# Side-chain changes in a minibinder against a DUF177 domain-containing protein

The surface covered by the binder centres on a helix of the target, a DUF177 domain-containing protein. This helix exposes both nonpolar and polar side chains, and it is bordered by acidic residues, a short neighbouring helix and loops. An 80-residue minibinder lies across it, using three helices and a connecting loop.

Target sequence: MLLKVQELVSRQQPLELQGTLDMTDMFRNSPEYSPLEPMKYDLVAEAADDRILVSGNLTCNVRMQCSRCLDIFDENVQLSFEEQFRIAKDGEAELNEDDEAVLVTEERIDLSPYLAQELVVQLPYAPLCSEDCKGLCPDCGINLNEQSCGCNTGKVDIRMAALQDWFKSQKE

Starting binder sequence: QERREKRRRRKRYLRSFLKLLAEKLGLENEFTEIKIFRKLQMQIGFYINFLKDADEAENEEDVEKVMEEFADEIVAALQQ

Predicted complex (target, then binder):
């Protein structure tokens, strides 16, 4: 997906960019994330002075594995995209640590890797099927969101239950 | 707003890391950080783990150590 810099600069109106980006290669070796379809983008590019601003929205349906219970779930990931490009002058090196603009030395900008990078920085490293996910029982491995187990880990001994009841009655 | 600042910080970390990696591979004159990212994007879990460790670092000096460690791992793997 190429943005032609001189064509954009000659415009007096923002340029709309809509389409899809195949994310399959990006996720090929990731067990935690699988794209269900190409990522959709809806972007606006505009030139001002020596800068190009590209902004808009990205949408990707991603199949994820919950980090607590290991269940597979699908998430509609909606992201904002914002990048600023600056057209390099002759002999200009990357000068400005405080400037977030991406320095461009070519007449065409391939937006694809910037879209992919946005997804990478916004994906969670520990996806959860819900914020209240109880996870798996450490002893037997059952999904505690769906059922409970009789495993002794985290359970009170029957002999201790009477003591706990006694403490509760003292509180009241 | 905090989410926007976190996103911007993570992009900065990722791009700084890719620039360091290019330097270690002797590719800074041939490949920009975004071209290296494009070549390595099949390693998404690696990038996510890098960003996790960089986010958990206590200060910018420790972030630089995280960058060096992850870059050295890639360089070592490519030289085998």
């Amino acid at each position: 997906m190429l943005l032609k810099v001189q064509e954009l600069v000659s415009r007096q109106q923002p340029l709309e960019l809509q389409g899809t980006l195949d994310m399959t290669d990006m996720f090929r070796n990731s067990p935690e994330y699988s794209p269900l379809e190409p990522m959709k983008y809806d972007l606006v590019a505009e030139a001002a002075d020596d800068r190009i601003l590209v902004s808009g929205n990205l949408t990707c349906n991603v199949r994820m594995q919950c980090s607590r219970c290991l269940d597979i779930f699908d998430e509609n990931v909606q992201l904002s995209f914002e990048e600023q490009f600056r057209i390099a002058k002759d002999g200009e090196a990357e000068l400005n640590e405080d400037d977030e603009a991406v320095l461009v030395t070519e007449e065409r900008i391939d937006l694809s890797p910037y879209l992919a990078q946005e997804l990478v920085v916004q994906l969670p490293y520990a996806p959860l099927c819900s914020e209240d996910c109880k996870g798996l029982c450490p002893d037997c491995g059952i999904n505690l969101n769906e059922q409970s187990c009789g495993c002794n880990t985290g359970k009170v001994d029957i002999r201790m239950a009477a003591l706990q009841d006694w403490f509760k009655s003292q509180k009241e | 707003q905090e989410r926007r600042e976190k996103r911007r910080r993570r992009k900065r970390y990722l791009r700084s890391f890719l620039k360091l990696l290019a330097e270690k591979l002797g590719l800074e004159n041939e490949f920009t950080e975004i071209k290296i990212f494009r070549k390595l994007q099949m390693q998404i879990g690696f990038y996510i783990n890098f960003l996790k460790d960089a986010d958990e670092a206590e200060n910018e000096e420790d972030v630089e150590k995280v960058m060096e460690e992850f870059a050295d791992e890639i360089v070592a793997a490519l030289q085998q």

All structures and changes in binding described here are computational predictions, not experimental observations. Each step makes one mutation in the running best, which is initially the starting binder, and is compared with that design.

## The basic face of binder helix 1

Step 1 is R15P. Binder Arg15, in helix 1, forms a salt bridge with target Glu83 and lies against target Gln117, to which it also hydrogen-bonds. Our model suggests that R15P severely hinders recognition of the target. The variant cannot be placed with confidence, so its contacts are unknown. Proline removes the charge and lacks the backbone NH that a helix needs, so it probably both forfeits the polar contacts and distorts helix 1.

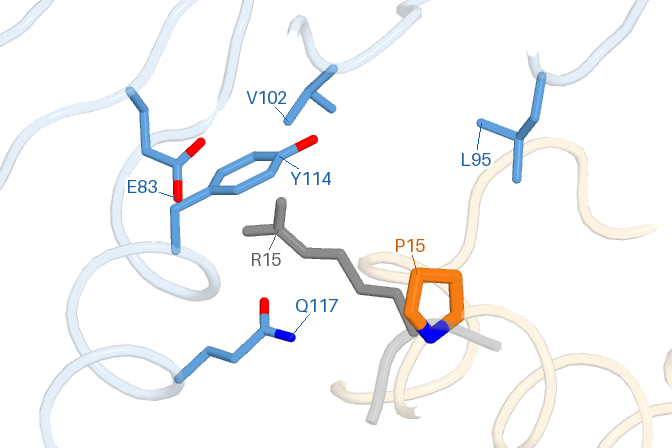
R15P near target Glu83, Tyr114 and Gln117, with the old side chain in gray, the new one in orange and target residues in blue. Throughout, dashed lines are the polar contacts of just the one model drawn; a bond that most other predictions lack is treated as absent in the text.

Step 2, K11G, lies one turn earlier. Binder Lys11 pairs with target Glu83 and Glu118 while resting against target Val121. With K11G, the binder is expected to bind less tightly. Again no reliable pose emerges. Lysine seems well suited to this spot, offering a hydrocarbon stem to the valine and a charged tip to the glutamates, whereas glycine offers neither and tends to destabilise helices.

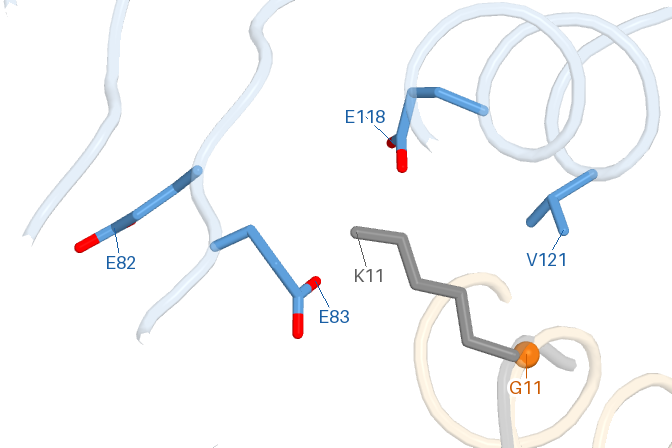
K11G with target Glu82, Glu83, Glu118 and Val121.

## Around target Tyr125 and Gln117

Step 3 introduces E56L in helix 3, where binder Glu56 only grazes target Tyr125. With E56L, the modelled complex seems about as tightly bound as before. The leucine makes no persistent contact with the target. The position is probably too peripheral for a nonpolar side chain to find a partner, and the starting binder remains the running best.

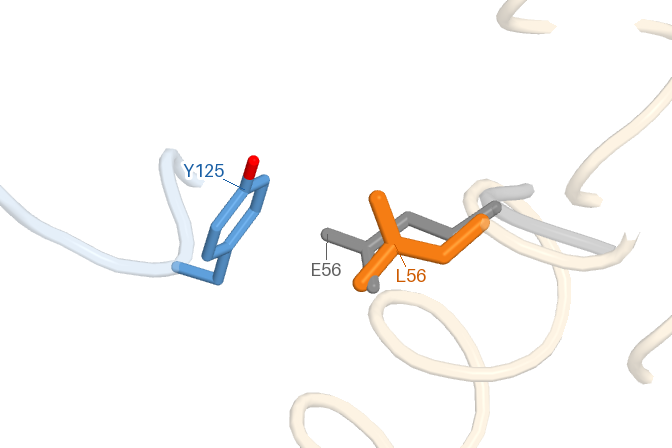
E56L beside target Tyr125.

Step 4, K52H, changes binder Lys52, which lies against the same target Tyr125. Predicted binding by the K52H variant surpasses that of the running best. Histidine keeps the tyrosine contact, and nearby binder Leu51 now also reaches target Val120. A flat, compact ring may sit against the tyrosine more favorably than a flexible lysine does, helping helix 3 to settle. K52H is carried forward.

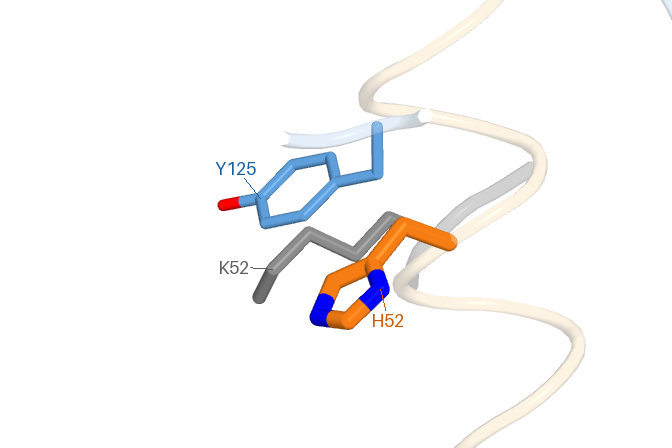
K52H beside target Tyr125.

Step 5 returns to helix 1 with R15M, replacing the binder arginine that bonds to target Glu83 and Gln117. Our model suggests that R15M hinders recognition of the target. Methionine merely brushes Gln117. Elsewhere, the salt bridge from binder Arg4 to target Glu82 disappears, while the backbone of binder Gly45 gains a hydrogen bond to target Ser30. Because methionine is comfortable in a helix, the loss points to the arginine's polar contacts, and the larger penalty for proline plausibly reflects added backbone strain.

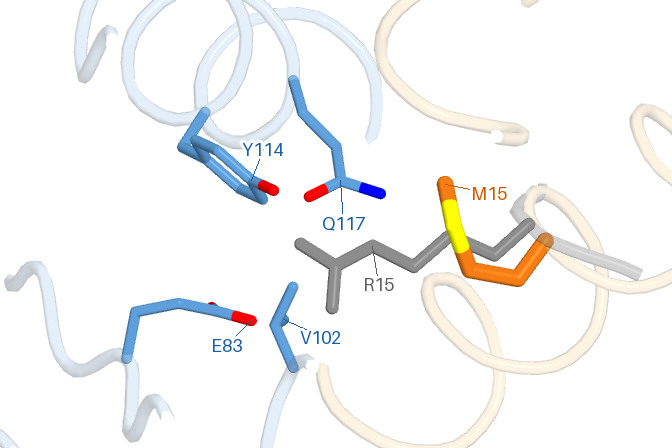
R15M with target Glu83, Val102, Tyr114 and Gln117.

Step 6, H52A, shortens the binder histidine that rests on target Tyr125. With H52A, the binder is expected to bind less tightly. Alanine has no lasting target contact, and the pose shifts. Binder Arg38 loses its salt bridge to target Asp110, and binder Ile44 leaves target Met26 and Phe27. New contacts, from binder Arg7 to target Ser80 and Glu118 and from binder Met42 to Met26, apparently do not compensate. Position 52 seems to need enough reach to meet the tyrosine, and His52 stays.

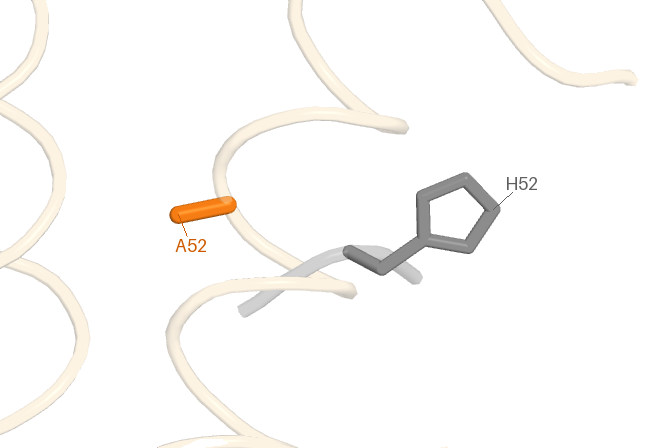
H52A, with the old binder laid onto the new pose and no target residue close enough to be drawn.

Step 7 makes L14Q in helix 1, where binder Leu14 lies against target Gln117. With L14Q, the modelled complex seems much more loosely bound. Its arrangement is too uncertain for contacts to be assigned. Although the leucine's partner is polar, target Val120 and Val121 are close by, so glutamine may bring an amide into a largely nonpolar setting. It could also weaken the packing between the binder's own helices.

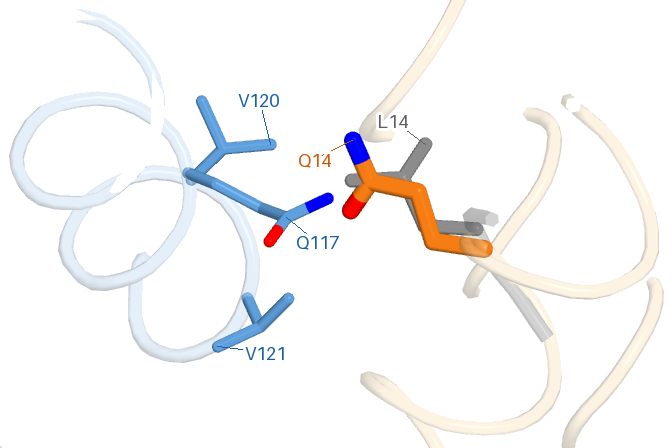
L14Q with target Gln117, Val120 and Val121.

## Around target Val121

Step 8 is R10H. Binder Arg10, in helix 1, leans on target Val121 and hydrogen-bonds to its backbone. Predicted binding by the R10H variant trails that of the running best. Histidine still touches the valine but loses the hydrogen bond, probably because it is too short. The contacts of binder Arg4 with target Glu82 and binder Leu51 with target Val120 also lapse, although binder Arg7 gains bonds to target Ser80 and Glu118.

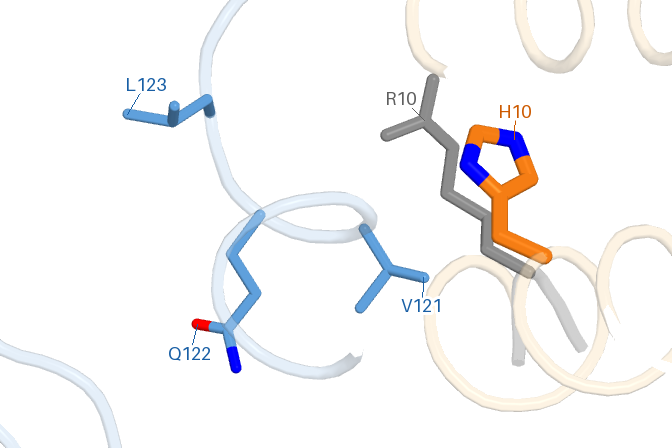
R10H with target Val121, Gln122 and Leu123.

Step 9, L51M, alters the helix 3 leucine of the binder that sits against target Val120 and Val121. Our model suggests that L51M hinders recognition of the target. Methionine touches the same valines, so the contacts alone do not explain the result. The branched leucine may fit this surface more snugly, or the more flexible methionine may be costlier to hold in place.

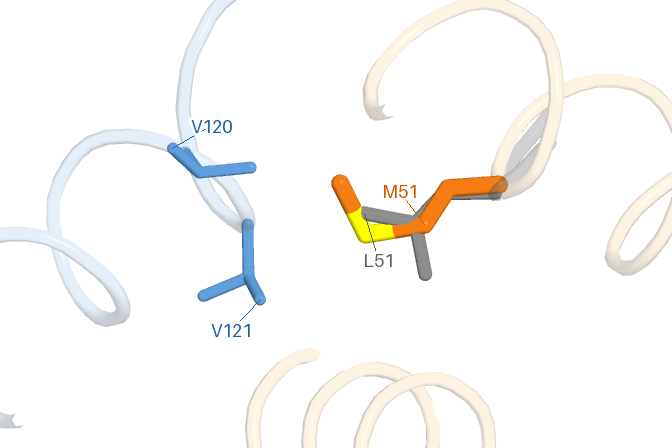
L51M with target Val120 and Val121.

## The binder loops and their flanking helices

Step 10 introduces Q43P in the loop leading into helix 3. Binder Gln43 lies against target Asn29 and hydrogen-bonds to its backbone. With Q43P, the binder is expected to bind more tightly. Proline gives up that bond but still touches Asn29, and the backbone of binder Gly45 gains a hydrogen bond to target Ser30. Just ahead of a helix, the rigidity of proline may hold the backbone in a shape that suits the target, in contrast to its likely effect within helix 1. Q43P joins K52H in the running best.

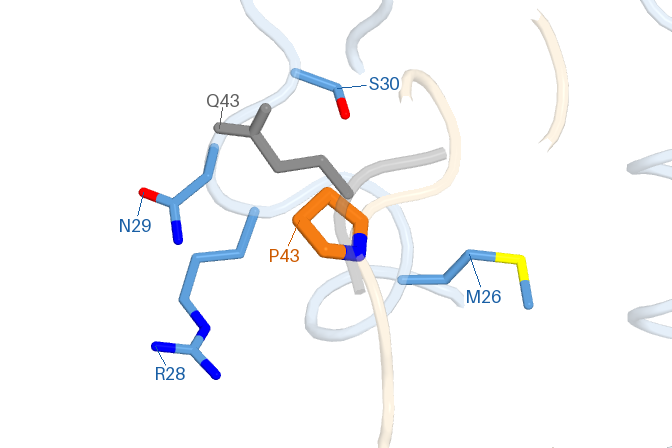
Q43P with target Met26, Arg28, Asn29 and Ser30.

Step 11, L18R, changes binder Leu18 in helix 1, which has only marginal contact with target Gln117. With L18R, the modelled complex seems more loosely bound. The new arginine hydrogen-bonds to Gln117, but binder Arg15 loses its bonds to that residue and to target Glu83, bonding instead to the backbone of target Glu100. Binder Phe37 also leaves target Met26, while binder Arg7 gains a bond to target Ser80. The neighbouring arginines probably compete, so the added hydrogen bond comes at the expense of a better arrangement.

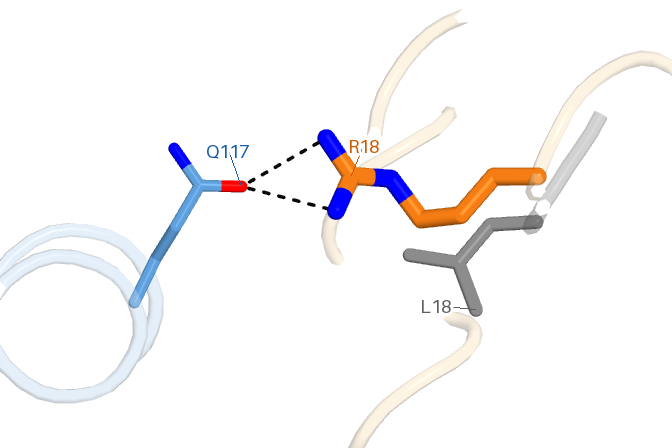
L18R beside target Gln117.

Step 12 makes I34F in helix 2, where binder Ile34 nestles against target Pro113, Tyr114 and Gln117. Predicted binding by the I34F variant falls below that of the running best. Phenylalanine keeps the same partners, but binder Leu51 loses contact with target Val120. The ring may fit the site less well than isoleucine and nudge the binder enough to loosen its packing elsewhere.

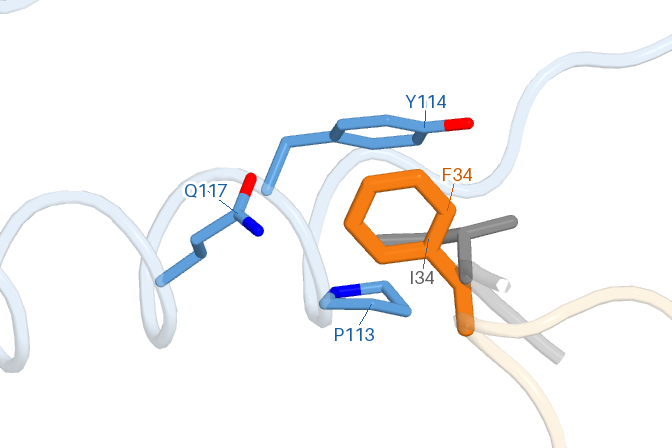
I34F with target Pro113, Tyr114 and Gln117.

Step 13 is M42I, in the loop before helix 3, where binder Met42 just skims target Met26. Our model suggests that M42I enhances recognition of the target. Isoleucine touches Met26 just as lightly, but binder Phe37 gains contact with target Val120. The benefit is therefore probably indirect, with a stiffer, β-branched side chain steadying the loop and the adjoining helix 2. M42I is retained alongside Q43P and K52H.

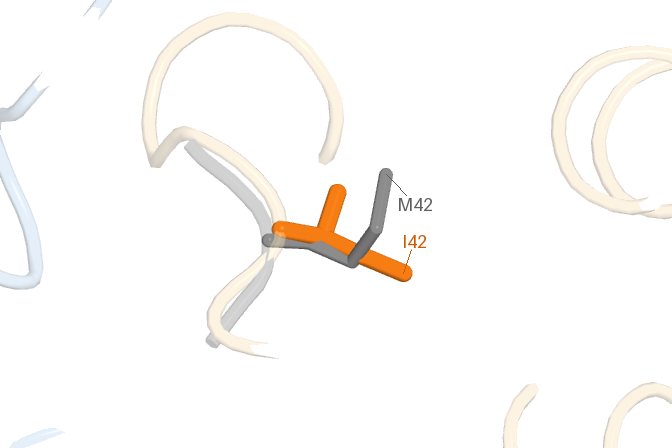
M42I, with no target residue close enough to be drawn.

Step 14, G45S, adds a side chain near the start of helix 3, where the backbone of binder Gly45 hydrogen-bonds to target Ser30. With G45S, the binder is expected to bind about as tightly as before. Serine preserves that bond and adds a side-chain hydrogen bond and close contact with Ser30. Such a bond may do little more than replace one to water, which would explain the lack of a clear gain. The running best keeps its glycine.

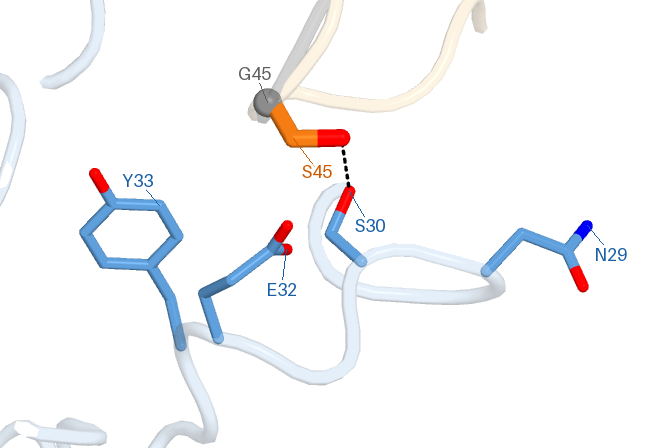
G45S with target Asn29, Ser30, Glu32 and Tyr33.

Step 15 introduces F37L in helix 2. The ring of binder Phe37 spans target Met26, Pro113, Ala116, Gln117 and Val120. With F37L, the modelled complex seems more loosely bound. Leucine no longer reaches Pro113, binder Arg7 and Arg38 lose their salt bridges to target Glu118 and Asp110, respectively, and binder Ile44 leaves target Leu123. Helix 1 picks up contacts with target Glu100, Gln117 and Val120. The smaller side chain probably underfills this broad site and lets the interface rearrange less favorably.

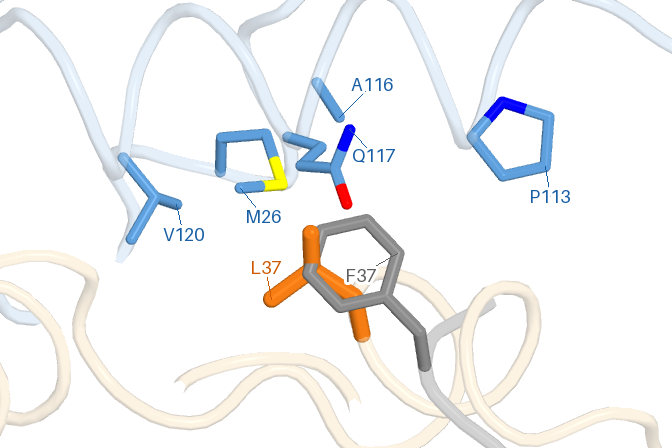
F37L with target Met26, Pro113, Ala116, Gln117 and Val120.

Step 16, F31Y, changes binder Phe31, a loop residue ahead of helix 2 that makes no sustained contact with the target. Predicted binding by the F31Y variant resembles that of the running best. Tyrosine also stays clear of the target, and its ring presumably preserves whatever role phenylalanine has within the binder. The mutation is not carried forward.

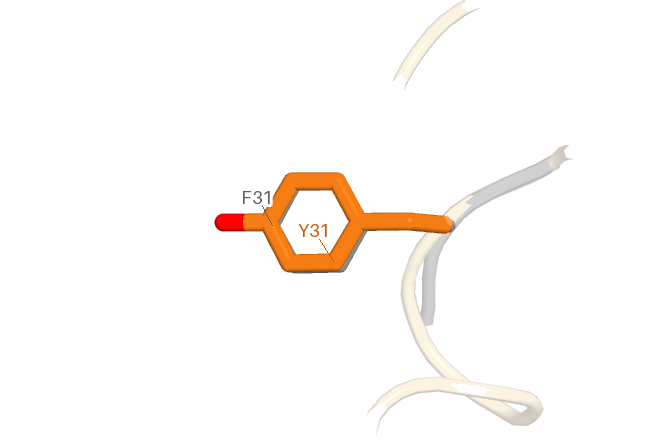
F31Y, with no target residue near enough to be shown.

Step 17, R10Q, revisits the helix 1 arginine of the binder that touches target Val121 and bonds to its backbone. Our model suggests that R10Q hinders recognition of the target. Like histidine, glutamine keeps the valine contact but not the hydrogen bond. Both replacements can donate hydrogen bonds, so the length of arginine, and perhaps its positive charge near an acidic surface, appears to matter.

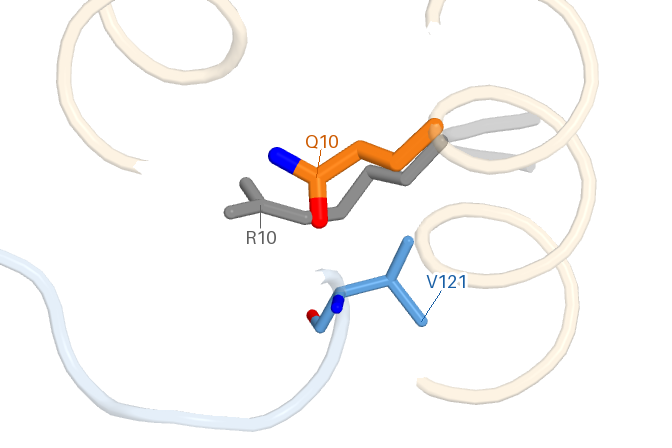
R10Q beside target Val121.

Step 18 makes I34L, exchanging the binder isoleucine that meets target Pro113, Tyr114 and Gln117 for its isomer. With I34L, the binder is expected to bind less tightly. Leucine retains Tyr114 and Gln117 but loses Pro113. Since both the larger phenylalanine and the equally sized leucine fare worse, this site probably responds to the β-branched shape of isoleucine as well as to its nonpolar character.

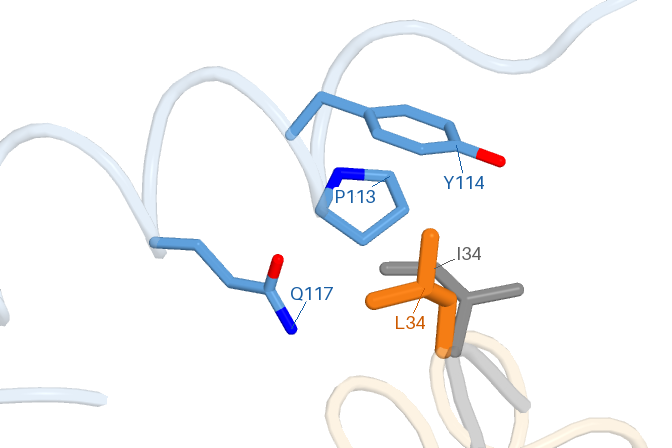
I34L with target Pro113, Tyr114 and Gln117.

## The interface as a whole

The best design overall is M42I/Q43P/K52H, which is predicted to bind far more tightly than the starting binder and has a confidently modelled interface.

Final binder sequence: QERREKRRRRKRYLRSFLKLLAEKLGLENEFTEIKIFRKLQIPIGFYINFLHDADEAENEEDVEKVMEEFADEIVAALQQ

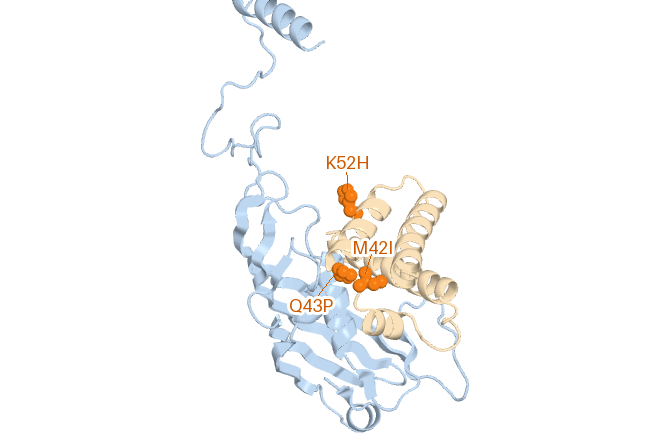
The final complex, with the target in pale blue, the binder in pale orange and the side chains that differ from the start as orange spheres.

Against the target's acidic side, the predictions favor long, positively charged residues on binder helix 1. Lys11 pairs with target Glu83 and Glu118, Arg15 with target Glu83 and Gln117, and Arg10 reaches the backbone of target Val121. Binder Arg4, Arg7, Arg8, Lys35 and Arg38 supply further salt bridges, although none is tested by mutation.

At the centre, the predictions favor nonpolar side chains of specific shape: binder Leu14 against target Gln117, Ile34 beside target Pro113 and Tyr114, the broad Phe37 ring between target Met26 and the central helix, and Leu51 on target Val120 and Val121. Binder Ile44, Tyr47 and Ile48, also untested, extend this patch. At its margins, histidine at binder position 52 suits target Tyr125, and Ile42 and Pro43 appear to stiffen the loop facing target Met26 and Asn29. Binder positions 31, 45 and 56 tolerate the mutations tried without clear benefit.

The predictions argue against proline or glycine on the binding face of helix 1, removing its charges, or crowding Arg15 with an arginine at position 18. They also disfavor a polar residue at position 14, a side chain too short to reach target Tyr125 at position 52, and even conservative changes of shape at positions 34, 37 and 51.